Substitutions in a nanobody designed against a bacterial cupin domain

A protein surface that mixes acidic side chains with exposed aromatic and aliphatic groups poses two chemical problems at once: a binder has to cover the nonpolar groups while leaving the polar ones either hydrogen bonded or in water. The site studied here, on the strands and loops of a bacterial cupin type-2 domain-containing protein, was a surface of this kind. Every structure and binding effect described below was predicted by computation rather than measured.

Target sequence: MNPVNANIFKNIPDQLPEELIECIFKRDNIQIERIISQGHITPAGQWYDQDWDEWIMLLQGEATLLYEKDRQTFHLIAGDYLLIPAHTRHRVEWTPPGLHTIWLAAHLR

Starting nanobody: QVQLVESGGGLVQAGGSLRLSCAASGSDVSTVNIGWYRQAPGKQRELVAAILYSGSILYADSVKGRFTLSRDNAKNTVYLQMNSLKPEDTAVYYCNVHDGGSYWGQGTQVTVSS

Residues were numbered sequentially along each chain, without an antibody numbering scheme. Each variant was made from, and compared with, the best design up to that point, called the parent sequence.

The first variant combined Y53F in CDR2 with H98Y in CDR3. Binder Tyr53 had rested against target His75 and formed a backbone hydrogen bond with target Glu62, while binder His98 had lain against target Trp94. Predicted binding was greatly reduced. No reliable binding pose emerged, so the effects of removing the hydroxyl at 53 and enlarging the ring at 98 could not be separated.

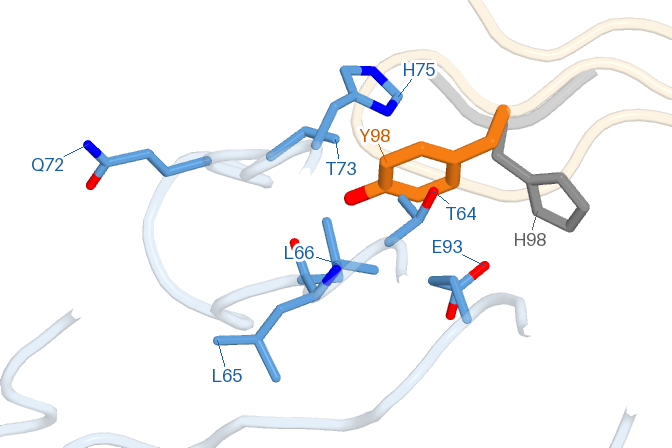
H98Y superimposed on the parent pose near target Thr64, His75 and Glu93, with the old side chain gray, the new one orange and target residues blue. Throughout, dashed lines are the polar contacts of just the one model drawn; the text follows the consensus of the predictions, so the two can differ.

Y53R and S54G altered adjacent CDR2 residues. Both had formed backbone hydrogen bonds with target Glu62, and Ser54 had made a further hydrogen bond to it. This variant was predicted to bind worse, and its placement was uncertain. Loss of the aromatic ring, loss of the serine hydroxyl or the added flexibility of glycine could each have contributed.

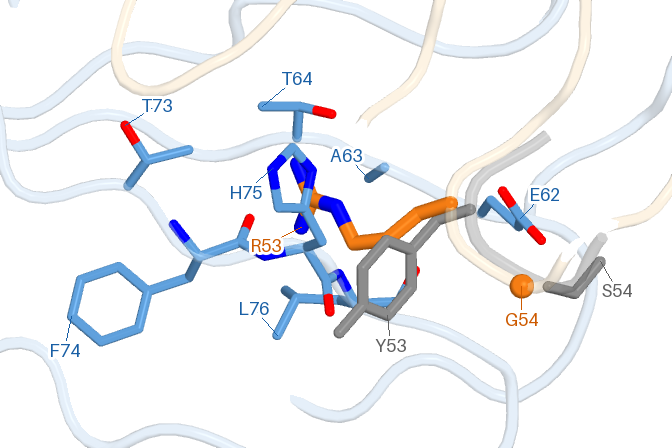
Y53R and S54G on the parent pose, near target Glu62, Thr64 and His75.

Y53I, H98Y and G101D were made together. The first two positions had contacted target His75 and Trp94, respectively, and Gly101 had only grazed target Leu66 and Glu93. Computed binding went down sharply. Without a dependable model of the complex, no single substitution could be blamed.

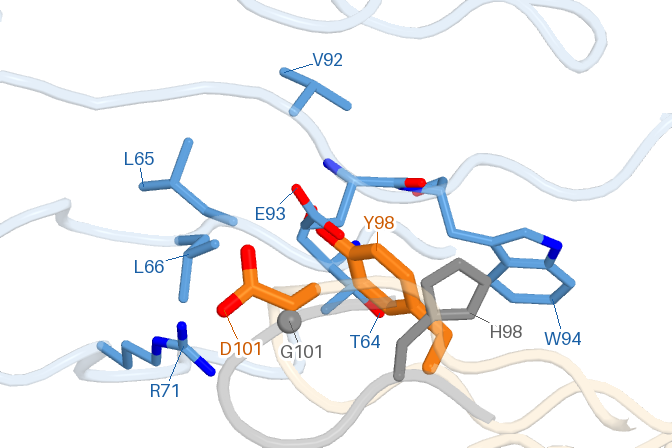
H98Y and G101D on the parent pose, near target Leu66, Glu93 and Trp94.

Y53R was next paired with L58Y, replacing the ring beside target His75 and a CDR2 leucine that had touched target Leu99. The pair was predicted to bind much worse. Its contacts could not be established, although the two losses involving Arg53 suggested that a long, charged side chain might be poorly suited there.

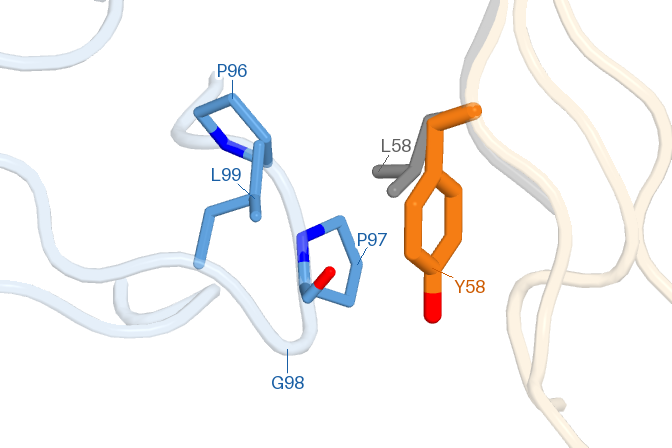
L58Y on the parent pose, beside target Pro96, Pro97, Gly98 and Leu99.

Another variant carried S54F, G100D and Y103W. Ser54 had hydrogen bonded to target Glu62. In CDR3, Gly100 had made a backbone hydrogen bond with target Thr73, and Tyr103 had brushed target Arg71. Predicted binding fell steeply, and no clear pose remained. Phenylalanine cannot reproduce the hydrogen bonding of a serine hydroxyl, which was one possible cause among the three changes.

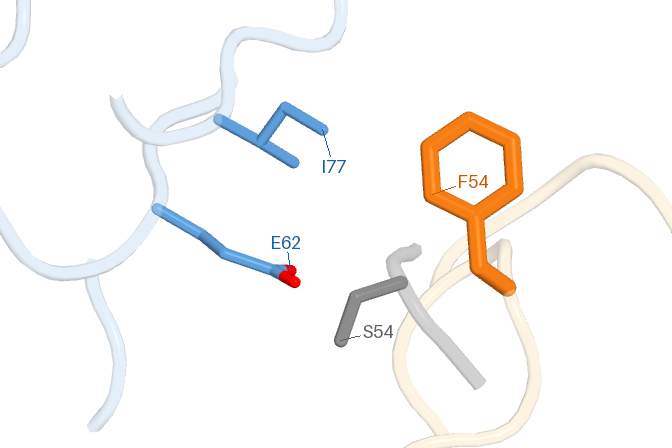
S54F on the parent pose, near target Glu62 and Ile77.

Y53V alone exchanged the ring that had rested on target His75 for a short, branched side chain. Computed binding went down. The complex could not be modelled with confidence, but the result suggested that the starting interface drew some support from this tyrosine.

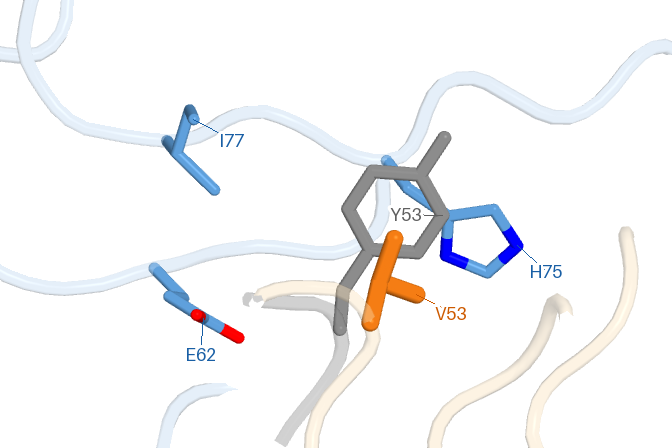
Y53V on the parent pose, near target Glu62, His75 and Ile77.

G100N and Y103F changed the glycine bonded to target Thr73 and the tyrosine at the edge of target Arg71. Predicted binding was reduced, with no trustworthy pose. Glycine permits backbone conformations that most residues disfavor, so its replacement may have disturbed CDR3, though it was not tested alone.

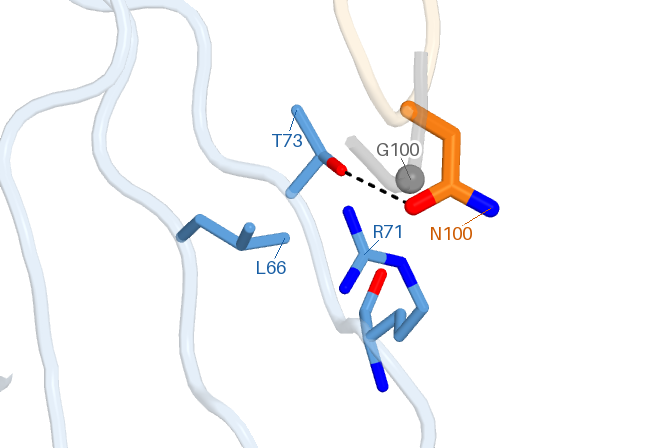
G100N near target Leu66, Arg71 and Thr73.

G101R placed a long cationic side chain where glycine had made marginal contact with target Leu66 and Glu93. The variant was predicted to bind worse. Its pose was unresolved, and proximity to a target carboxylate was apparently not enough to make a positive charge useful.

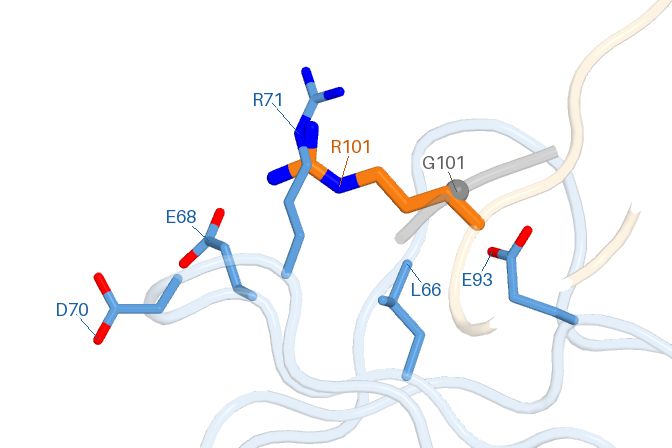
G101R on the parent pose, near target Leu66, Glu68, Asp70 and Glu93.

N33Y in CDR1 was combined with G101D. Asn33 had hydrogen bonded to target Thr64 and contacted target Trp94, whereas Gly101 had sat at the margin of the site. Predicted binding was greatly improved, and this variant became the parent sequence. Tyr33 lay against target Trp94 and Pro96, while Asp101 made no persistent contact.

The nanobody also shifted on the target. Its framework residue Tyr37 gained packing and a hydrogen bond to the backbone at target Pro97, and its Leu47 moved from target Pro97 to Leu99. Binder Leu52 lost contact with target Pro96, and binder Gly100 lost its bond to target Thr73. An aromatic ring pairs well with tryptophan and proline, which made Tyr33 a plausible contributor, but the gain could be assigned only to the two substitutions together.

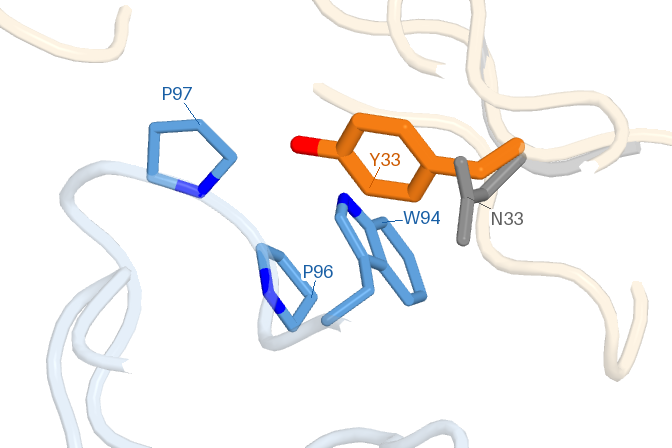
N33Y beside target Trp94, Pro96 and Pro97, with the old binder superimposed on the new pose.

L58Y was then made alone, again replacing the leucine in contact with target Leu99. Computed binding went up, and the substitution was carried forward. Tyr58 kept that contact, and binder Leu52 now reached target Leu99 too, suggesting fuller coverage of this nonpolar side chain. The earlier loss with L58Y could therefore have reflected the accompanying Y53R or the different parent.

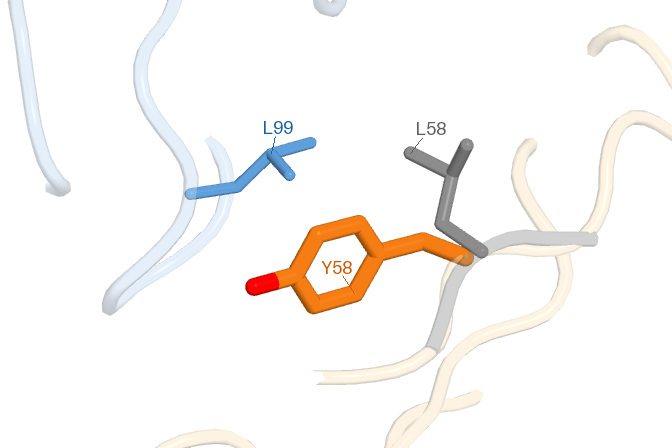
L58Y beside target Leu99.

Y53H, Y58D and H98R replaced three rings at once. Tyr53 had by now contacted target His75 and Trp94 in addition to bonding with Glu62, Tyr58 had covered target Leu99, and His98 had touched target Trp94. The variant was predicted to bind far worse and could not be placed reliably. More polar or charged groups probably matched these largely nonpolar contacts poorly.

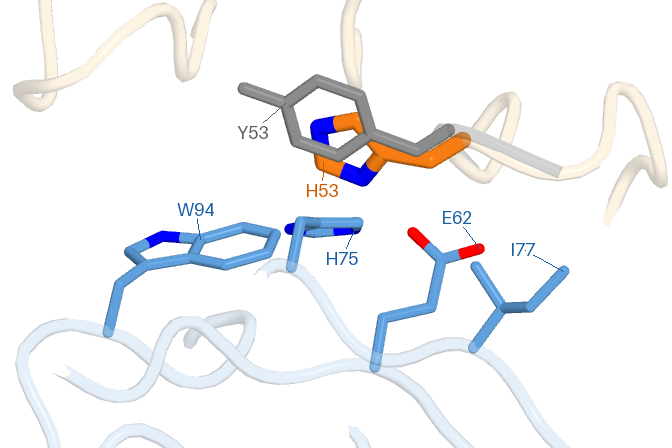
Y53H on the parent pose, near target Glu62, His75, Ile77 and Trp94.

L52I moved the branch point of a CDR2 side chain that had lain against target Glu62 and Leu99. Computed binding dropped markedly. Ile52 retained only the Glu62 contact, binder Ser54 lost both hydrogen bonds to Glu62, and binder Tyr53 left target Trp94. Contacts gained elsewhere, including a hydrogen bond from binder His98 to target Trp94, did not compensate. The position seemed to depend on the shape of leucine as well as its hydrophobicity.

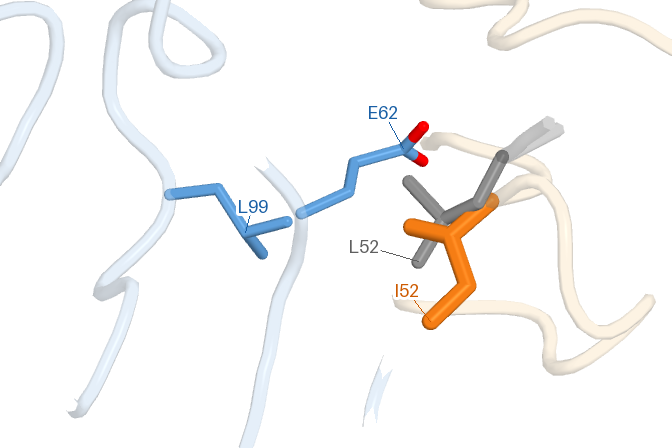
L52I near target Glu62 and Leu99.

Y53V, S56E and H98Y were introduced together. Tyr53 had contacted target Glu62, His75 and Trp94, Ser56 in CDR2 had made no lasting contact, and His98 had rested on target Trp94. Predicted binding was improved, and all three substitutions entered the parent sequence.

Tyr98 spanned target Thr64, His75 and Trp94. Val53 kept the backbone hydrogen bond with target Glu62 and fitted against Glu62 and Ile77, while Glu56 found no steady partner on the target. Binder Tyr33 also reached Glu62, and binder Ser54 lost its bonds to Glu62 and its packing against Ile77. One interpretation was that the larger ring at 98 took over coverage of His75, allowing a smaller residue at 53. Both Y53V and H98Y had appeared in unfavorable variants of the starting design, so their value probably depended on the surrounding residues.

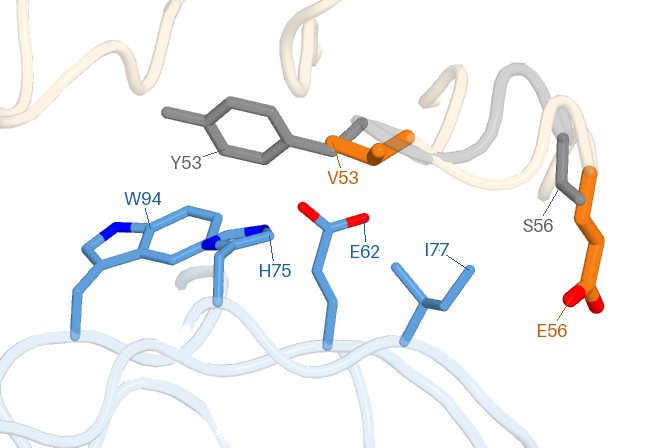
Y53V and S56E, with target Glu62, His75, Ile77 and Trp94.

L52R and V53M lengthened two CDR2 side chains. Leu52 had contacted target Gly61, Glu62 and Leu99, and Val53 had contacted target Glu62 and Ile77. A large reduction in predicted binding followed. Arg52 nevertheless formed a salt bridge with Glu62 and still touched Leu99, and Met53 added a contact with target Trp94. However, position 52 no longer touched Gly61, binder Tyr33 exchanged Glu62 for Leu99, and binder Tyr98 lost target His75. The salt bridge may have been too little to repay the disturbed packing and the cost of removing water from arginine.

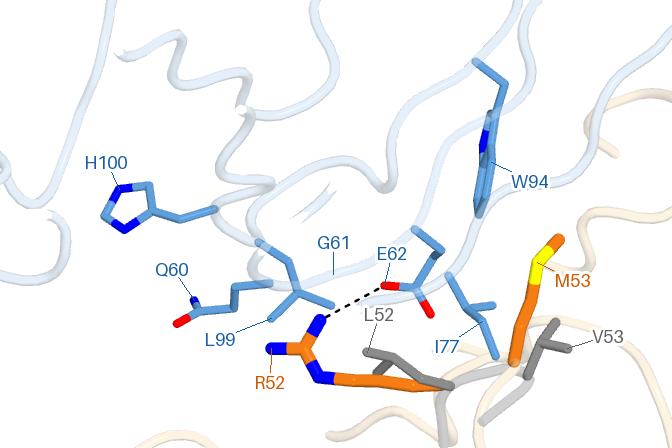
L52R and V53M among target Gly61, Glu62, Ile77, Trp94 and Leu99.

S54N replaced a serine that now only skimmed target Ile77. Predicted binding was essentially unchanged, and the parent sequence kept Ser54. Asn54 made fuller contact with Ile77, but a polar amide presumably gained little from an aliphatic neighbor.

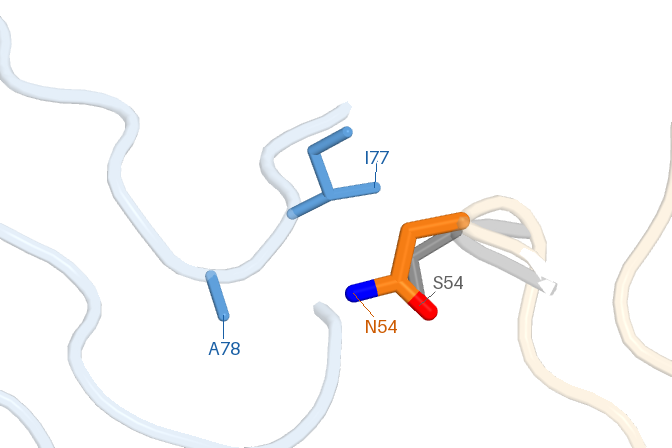
S54N near target Ile77 and Ala78.

Y33H, L52P and Y98R changed one residue in each CDR. On the target, Tyr33 had covered Glu62, Trp94 and Pro96, Leu52 had covered Gly61, Glu62 and Leu99, and Tyr98 had covered Thr64, His75 and Trp94. Computed binding went down by a wide margin, leaving no credible pose. Lost packing at any of these positions, or the backbone constraint of proline, could have been responsible.

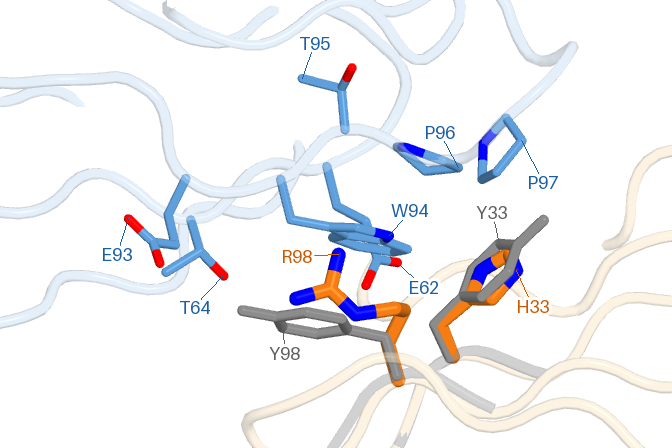
Y98R and Y33H on the parent pose, near target Glu62, Thr64, Trp94 and Pro96.

Y98R was also made alone, removing the ring that had spanned target Thr64, His75 and Trp94. This variant was predicted to bind much worse, and its contacts could not be determined. Although arginine can stack against tryptophan, all three variants containing Arg98 fared badly, consistent with a preference for an uncharged ring here.

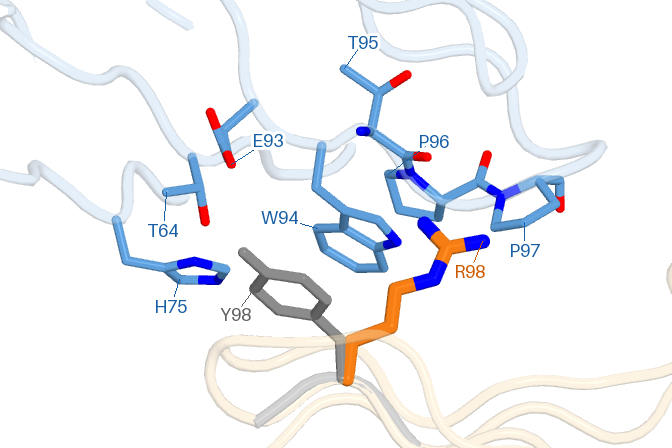
Y98R on the parent pose, near target Thr64, His75 and Trp94.

The best design overall carried N33Y, Y53V, S56E, L58Y, H98Y and G101D. It was predicted to bind far better than the starting nanobody, and its interface was modelled with confidence.

Final sequence: QVQLVESGGGLVQAGGSLRLSCAASGSDVSTVYIGWYRQAPGKQRELVAAILVSGEIYYADSVKGRFTLSRDNAKNTVYLQMNSLKPEDTAVYYCNVYDGDSYWGQGTQVTVSS

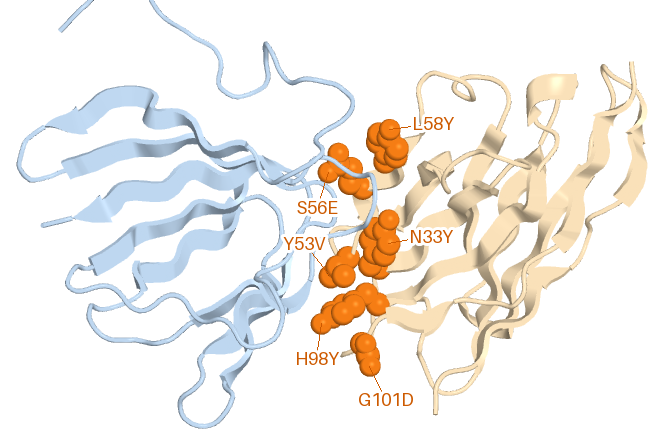
The whole final complex, with the target pale blue, the binder pale orange and side chains that differ from the start shown as orange spheres.

Taken together, the predictions favored a binder that covered target Trp94 and the loop from Pro96 to Leu99 with aromatic and aliphatic side chains. Tyrosines at binder positions 33 and 98 shared Trp94, the first extending to Glu62 and Pro96 and the second to Thr64 and His75. Binder Leu47, Leu52 and Tyr58 gathered around target Leu99, and binder Tyr37 supplied both packing and a hydrogen bond at target Pro97. Position 53 kept a backbone hydrogen bond with target Glu62 and accepted valine in the remodelled interface that included Tyr98. Binder Glu56 and Asp101 were carried along without evidence of a direct role.

The predictions disfavored isoleucine at 52, arginine at 98 or 101, and every combination that placed a charge at 52, 53 or 58. Despite the acidic residues of this site, they favored closely fitted, uncharged side chains over added positive charge.